# Shaping a Minibinder Against a Ribosomal Protein Acetyltransferase

A protein surface that mixes exposed hydrocarbon with charged side chains poses a double problem: a binder must shield the nonpolar groups from water without stranding the polar ones. Such a surface was presented by the [ribosomal protein bS18]-alanine N-acetyltransferase of Granulicella, and its partner here was a 74-residue minibinder. All structures and binding outcomes below were computed, and none was measured in an assay.

Target sequence: MVVFTIRAAGVDDLAGIMLLQSTCLQVVDWSEGLWTHLLKESVNGGSLRRVWVAEADGTVVGFLAQAGVAGIADLEMVVVSGAVRGEGIGRALCVQAMLWAQERGATSMELEVRASNEVALRLYESLGFERQGVRREYYRDPVEDAVLMSAML

Starting binder: GKFNMKLLKTKLLNPKRHKKGFALLYVLKLEQDPEFYDPNEPNYFLVAYDKKGDPVELIPFIKLEDALEEMRKQ

The predicted pose of the binder on its target:
Amino acid sequence: MVVFTIRAAGVDDLAGIMLLQSTCLQVVDWSEGLWTHLLKESVNGGSLRRVWVAEADGTVVGFLAQAGVAGIADLEMVVVSGAVRGEGIGRALCVQAMLWAQERGATSMELEVRASNEVALRLYESLGFERQGVRREYYRDPVEDAVLMSAML
Amino acid sequence: GKFNMKLLKTKLLNPKRHKKGFALLYVLKLEQDPEFYDPNEPNYFLVAYDKKGDPVELIPFIKLEDALEEMRKQ
Repeated sequence: MVVFTIRAAGVDDLAGIMLLQSTCLQVVDWSEGLWTHLLKESVNGGSLRRVWVAEADGTVVGFLAQAGVAGIADLEMVVVSGAVRGEGIGRALCVQAMLWAQERGATSMELEVRASNEVALRLYESLGFERQGVRREYYRDPVEDAVLMSAML
Repeated sequence: GKFNMKLLKTKLLNPKRHKKGFALLYVLKLEQDPEFYDPNEPNYFLVAYDKKGDPVELIPFIKLEDALEEMRKQ
């Protein structure tokens, strides 16, 4: 098993996050400006938003962005380096995010995922997420439905 | 369904003396329906909480013994 730690992202993680995002064709590309803003909020604590990184041997190998709103947490983006997939990094990122959301008083976490992404669907189901609905043609490149999922915290 | 974690062990720390300022460690086990259980996945987690009570770091483990050993080292 690859040894890794999940920790809060800081501003020094910007380059690693941007690099990983660029390798994932099916995520929304958040700008450098947006990431800079989000990372500053994460460093300051008490933010409604949180970014987590997975770190192995000093290298960022995955990240997760989440938001918190009035008892409902949102898992906004999860990216794991292709070189280390299958090592439980996405699962650990999600567990960290769900624990943090619980501590903030969230009672549920929600997400959207491409309907074809069977690996992610199975991962989320293993964490207690259940399918709640479908948004037709929600994704582009290619056009694809999103599965909506929710877990009680 | 529900996100369920079982608390297996705690350790209090002195955040003024701990090198990363941690105040509390939990060893947690992810509770899953049997159909999702895989013993080759990391289902044990060492979670560090800061003095404000926030979970700020997490290390996953496949074996409980390894999580407990890491807790003892802190």

In the starting model, binder Phe3, Leu28, Phe45, Val47, Pro55 and Leu58 lay against the target helix bearing Val95 and Leu99. The binder's N-terminus met the target's C-terminus, its fourth strand ran beside target Ile6, and several of its polar groups engaged target Arg91. Each mutant was made from, and compared with, the best design so far, called the current lead.

## The Arg91 region and the nonpolar helix face

With Pro42Lys, the binder ranked above the starting design in predicted binding. Binder Pro42, in a loop, had rested on target Gly88 and formed a main-chain hydrogen bond to Arg91. Lysine preserved that bond, lay against target Phe4, and hydrogen-bonded to the backbone of Glu87. Its long, amine-tipped chain suited this mixed surface, although relief from proline's rigidity may also have helped. The mutation was carried forward.

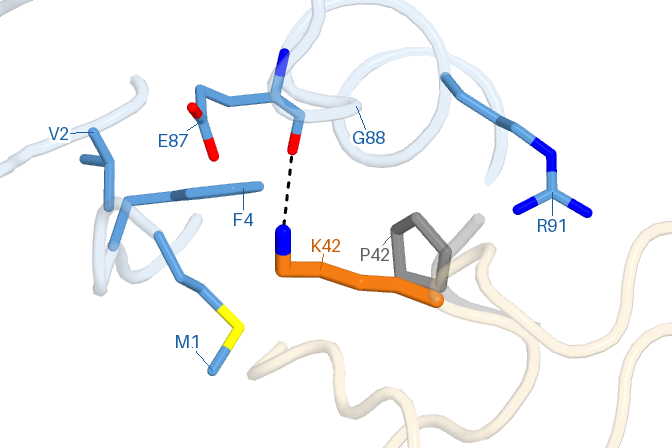
Pro42Lys, with the old side chain in gray, the new one in orange, and target residues including Phe4, Glu87, Gly88 and Arg91 in blue. Each close-up shows one of several predicted models, with close polar atoms joined by dashes; the discussion ignores those that don't recur across predictions.

Once Phe3Gln was included, the binder was expected to underperform the current lead by a wide margin. In the binder's N-terminal loop, Phe3 had touched target Val95, Met98, Leu99, Gln102 and Leu153, while its backbone paired with that of Met152. Glutamine retained only the Met98 contact and a hydrogen bond to Gln102. Elsewhere, binder Leu30 and Glu35 lost their partners. A polar amide was apparently a poor substitute for a ring covering so much hydrocarbon, and Phe3 was retained.

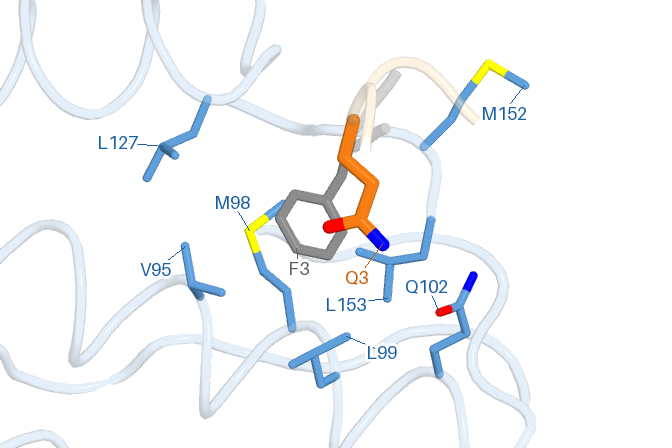
Phe3Gln, shown with target Val95, Met98, Leu99, Gln102 and Leu153.

In the case of Leu30Ala, modelled binding got worse. From the binder's second strand, Leu30 had reached target Leu127, whereas alanine only grazed Arg91. Binder Gln32 also lost its hydrogen bonds to target Arg91 and the Ser126 backbone, and binder Glu35 lost its bond to Arg122. The leucine probably both buried nonpolar surface and steadied the adjoining loop. It stayed in place.

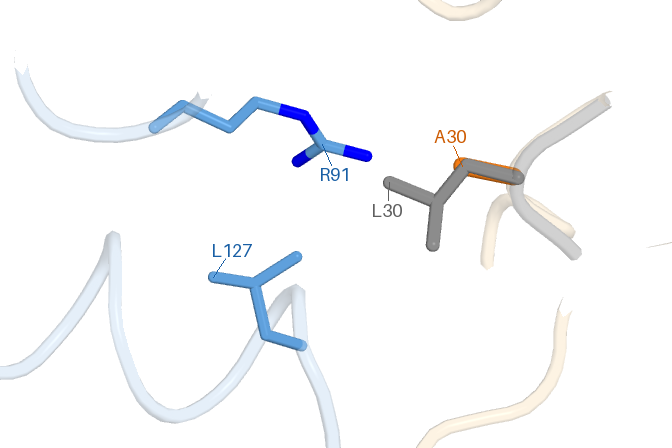
Leu30Ala, shown with target Arg91 and Leu127.

Glu35Gln was tried next, and computed binding held steady. Glu35, in a binder loop, had hydrogen-bonded to target Arg122 through its backbone, while glutamine made no persistent contact. Neither that bond nor the negative charge seemed to contribute much, and the mutation was not adopted.

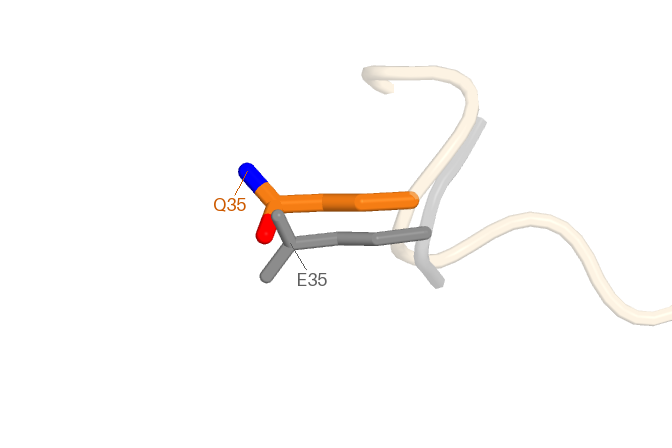
Glu35Gln, with no target residue near enough to be drawn.

## The target's chain ends

With Phe3Tyr, the design ranked below the current lead as a predicted binder. Tyrosine still touched target Met98 and Leu153, but gave up Val95, Leu99, Gln102 and the backbone bond to Met152. The added hydroxyl may have been hard to accommodate among nonpolar groups, displacing the ring. The penalty was smaller than for glutamine, but phenylalanine again remained.

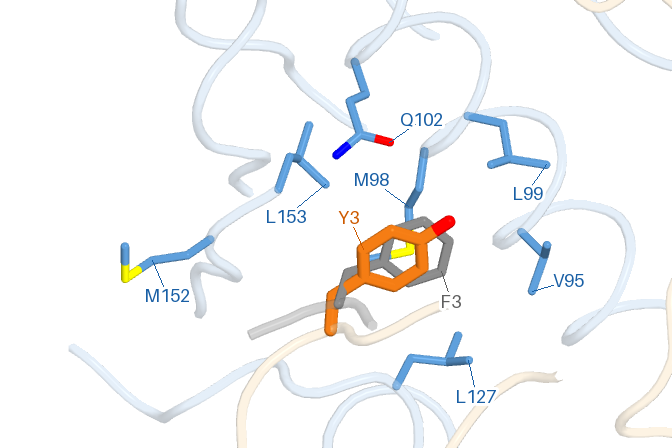
Phe3Tyr, shown with target Val95, Met98, Leu99, Met152 and Leu153.

A binder carrying Gly1Leu/Lys42Val was expected to track the current lead closely. Binder Gly1 had made main-chain hydrogen bonds to target Glu130 and Met152, which leucine exchanged for packing against Glu130. Binder Val42 kept the bond to target Arg91 and touched Met1, Gly88 and Arg91 in place of Phe4 and Glu87. The bond from binder Glu35 also disappeared. New packing may have offset lost hydrogen bonds, but the two mutations could not be judged separately. Neither was kept.

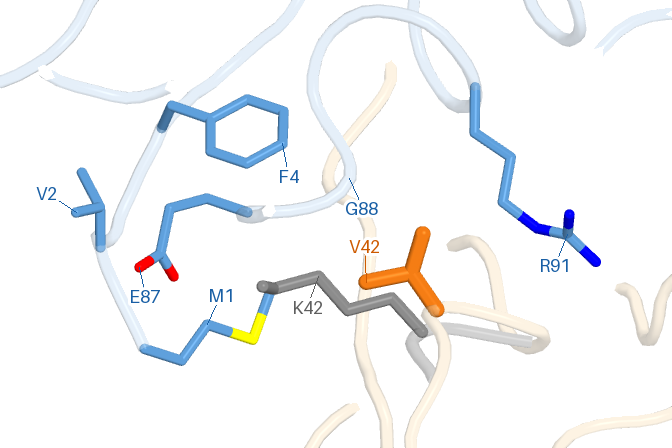
Lys42Val, shown with target Met1, Phe4, Glu87, Gly88 and Arg91.

When it came to Phe3Asn, predicted binding got much worse. Asparagine merely brushed target Met152, abandoning the helix face. Binder Gly1 and Lys2 lost their own contacts with Met152, and binder Leu30 separated from target Leu127. This spreading loss suggested that the phenyl ring anchored the whole N-terminal segment, a task for which a short amide was ill suited. The mutant was discarded.

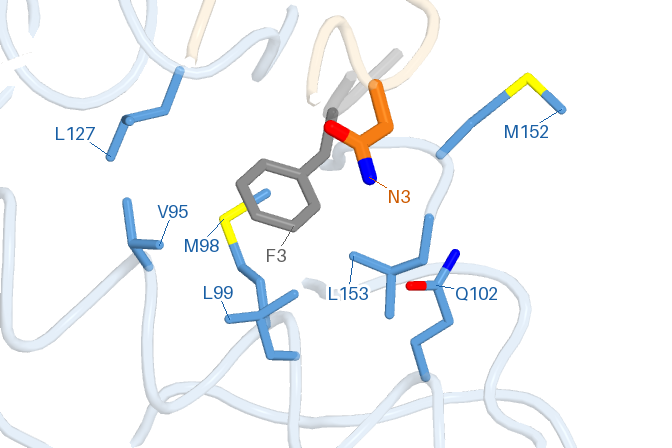
Phe3Asn, shown with target Val95, Met98, Leu99, Leu127 and Met152.

Lys2Arg/Leu64Lys was tried, and binding rose according to the model. Binder Arg2 lay against target Met152, as lysine had, and added a hydrogen bond to the Leu153 backbone. Position 64, in the binder's helix, had no lasting target contact before or after. The guanidinium group offered one possible explanation and an indirect effect of the helix mutation another, but this mutant could not distinguish them. Both mutations entered the current lead.

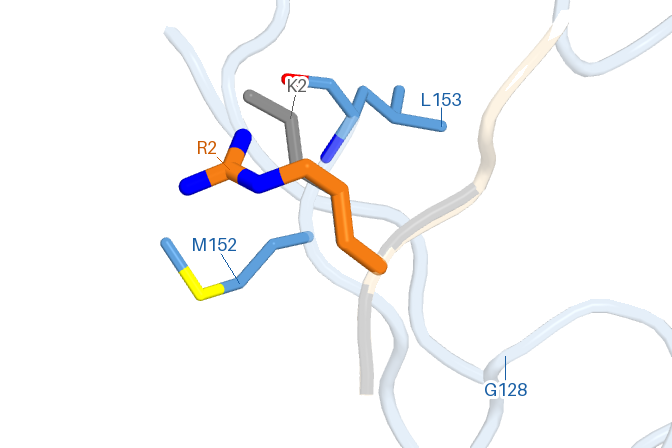
Lys2Arg, shown with target Gly128, Met152 and Leu153.

With Gly1Phe/Glu41Asn, the binder ranked alongside the current lead in predicted affinity. Binder Phe1 rested on target Gly128 but lacked glycine's hydrogen bonds to Glu130 and Met152. At binder loop position 41, a salt bridge to target Arg91 became simple packing. Binder Phe3, Leu30 and Glu35 also lost touch with target Gln102, Leu127 and Arg122, respectively. The contacts did not readily explain why these losses cost so little, and the pair was set aside.

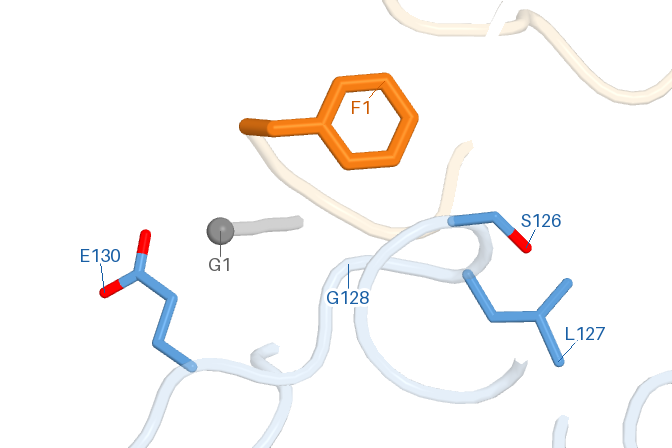
Gly1Phe, shown with target Ser126, Leu127, Gly128 and Glu130.

## The binder's N-terminal loop and first strand

With Asn4Thr included, the binder was predicted to match the current lead. Although adjacent to Phe3 in the binder's loop, neither small polar residue engaged the target consistently, which probably accounted for the indifference. Asn4 was retained.

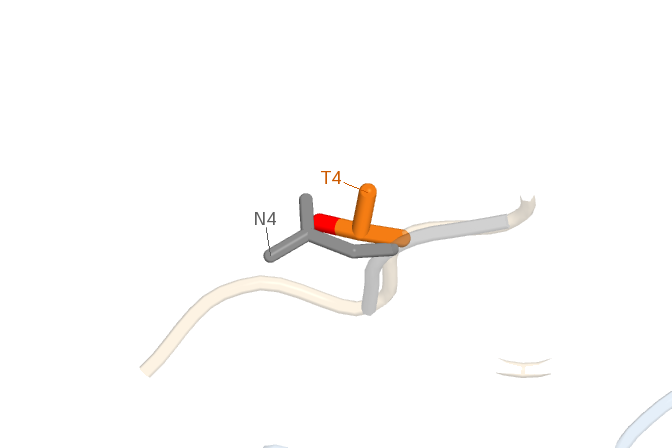
Asn4Thr, with no target residue close enough to appear.

For Leu12Pro, computed binding got better. Neither residue, at this site in the binder's first strand, held a contact with the target. Elsewhere, binder Glu41 gained packing against target Arg91, binder Phe3 lost Gln102, and binder Lys42 lost both its Phe4 contact and a salt bridge it had by then formed with Glu87. These shifts did not clearly explain the gain. Proline restricts backbone rotation and may have favored a suitable binder conformation. The mutation was carried forward.

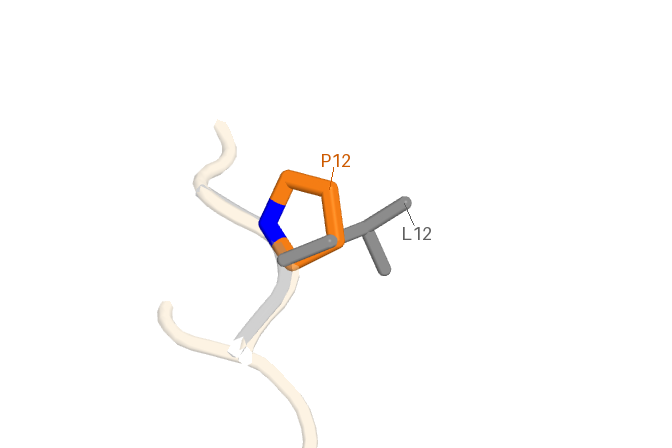
Leu12Pro, with no target residue within drawing distance.

The reversion Arg2Lys was tried, and modelled binding held steady. Binder Lys2 still lay against target Met152 but lacked the bond to Leu153, while binder Lys42 recovered its Phe4 contact and Glu87 salt bridge. Arginine's extra hydrogen bond thus appeared dispensable in this background, a caution against crediting it for the earlier double mutant. The current lead kept Arg2.

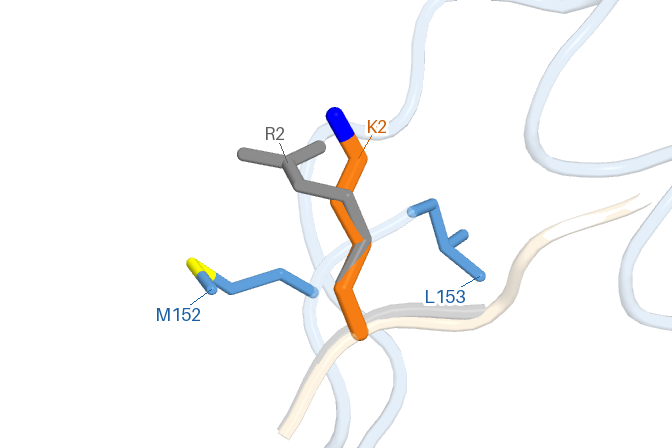
Arg2Lys, shown with target Met152 and Leu153.

With Phe3Thr/Met5Asn, the design ranked far below the current lead in predicted binding. Binder Thr3 held none of phenylalanine's contacts. Binder Met5, in the first strand, had lightly touched target Val95 and Leu99, whereas Asn5 skimmed Glu125, Ser126 and Gly128, suggesting that the segment had moved. Binder Gly1 lost its hydrogen bonds, and Glu41 its packing against target Arg91. The earlier position 3 mutants made loss of the ring the likely cause, though Met5Asn may have contributed. Both mutations were rejected.

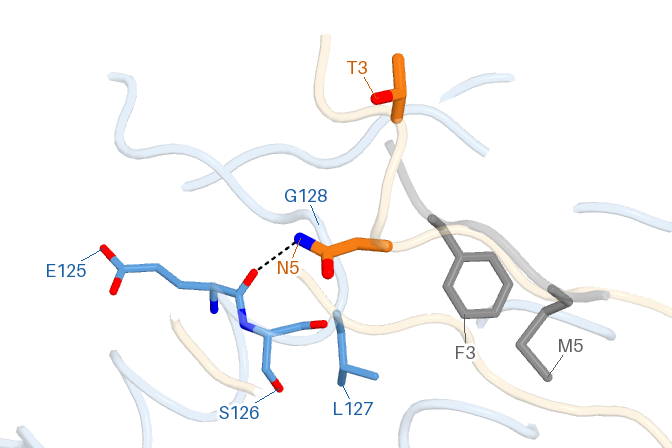
Phe3Thr/Met5Asn, with the old binder laid onto the new pose beside target Glu125, Ser126, Leu127 and Gly128.

## The fourth strand and the flanking loops

A binder bearing Phe36Leu/Glu57Trp was expected to perform much like the current lead. Binder Phe36, in a loop, had covered target Glu125 and Ser126, whereas leucine scarcely reached Glu125. In the fourth strand, Trp57 kept glutamate's contact with target Thr5 and gained a main-chain bond to Gln96 as binder Leu58 lost one. Target Arg91 also lost its hydrogen bond from binder Gln32 and its packing with Glu41. The large indole found no additional packing partner, although opposing effects of the two mutations could have cancelled. Neither was adopted.

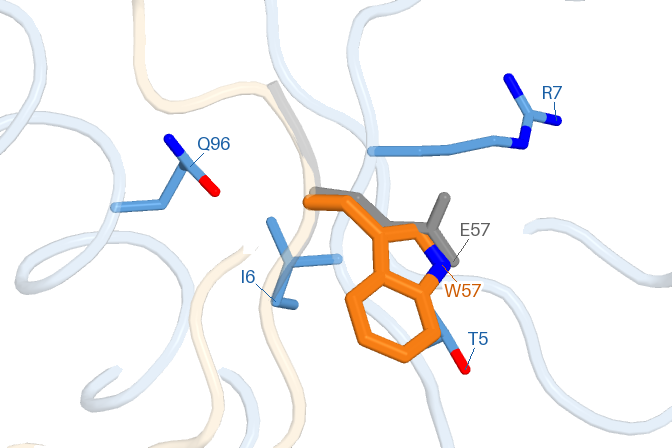
Glu57Trp, shown with target Thr5, Ile6, Arg7 and Gln96.

As for Pro55Leu, predicted binding stayed where it was. Binder Pro55, in a loop, had touched target Leu99, Trp100 and Glu103 and hydrogen-bonded through its backbone to Gln96. Leucine kept only Leu99, and binder Val47 and Leu58 lost their Leu99 contact and Gln96 bond, respectively. However, binder Tyr49 now packed against and hydrogen-bonded to target Glu103, and binder Asp54 switched its salt bridge from Arg104 to Arg50. This edge apparently allowed an alternative arrangement of similar value. Pro55 remained.

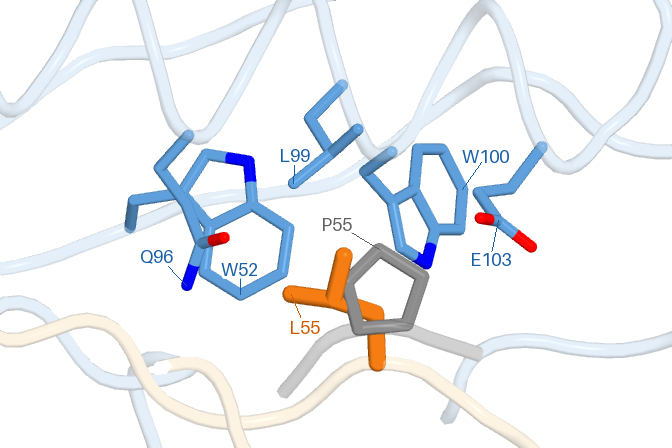
Pro55Leu, shown with target Gln96, Leu99, Trp100 and Glu103.

Arg2Ile/Ile59Asn was tried, and binding was essentially unchanged in the model. Binder Ile2 preserved the contact with target Met152 without the bond to Leu153. In the fourth strand, Asn59 stayed against target Thr5 and added a hydrogen bond to it, as befits an amide beside a polar residue. Binder Gly1 gained a backbone bond to target Gly128, Lys42 regained target Phe4, and Glu41 lost its packing with target Arg91. Both sites seemed tolerant, at least in combination, and the pair was not kept.

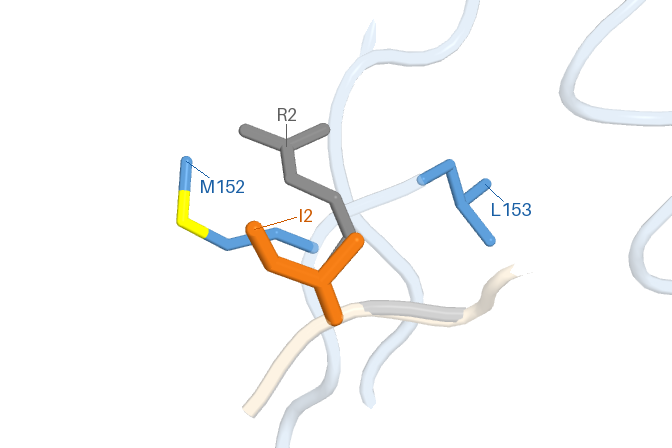
Arg2Ile, shown with target Met152 and Leu153.

## The interface as a whole

The best design was Lys2Arg/Leu12Pro/Pro42Lys/Leu64Lys. It ranked far above the starting binder in predicted binding, and its interface was modelled with confidence.

Final binder: GRFNMKLLKTKPLNPKRHKKGFALLYVLKLEQDPEFYDPNEKNYFLVAYDKKGDPVELIPFIKKEDALEEMRKQ

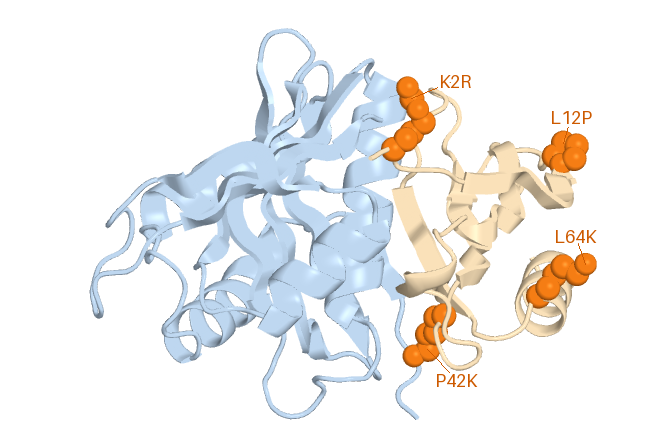
The final complex, with the target in pale blue, the binder in pale orange, and the side chains that differ from the start as orange spheres.

Above all, the predictions favored phenylalanine at binder position 3, covering target Val95, Met98, Leu99 and Leu153 while its backbone paired with Met152. They also favored a nonpolar side chain at binder position 30 long enough to reach target Leu127. Binder Leu28, Phe45, Val47, Leu58 and Pro60 completed the nonpolar surface, and Gln32 and Asn43 hydrogen-bonded to target Arg91, but none of these was tested by mutation.

At the periphery, lysine was preferred to proline at binder position 42, while positions 1, 2, 4, 35, 36, 41, 55, 57 and 59 tolerated the replacements tried, many of them in pairs. Away from the interface, Pro12 was favored, as was Lys64 when introduced with Arg2. The changes to avoid, by these predictions, were shortening Leu30 to alanine and placing a polar group at position 3, even the single hydroxyl of tyrosine.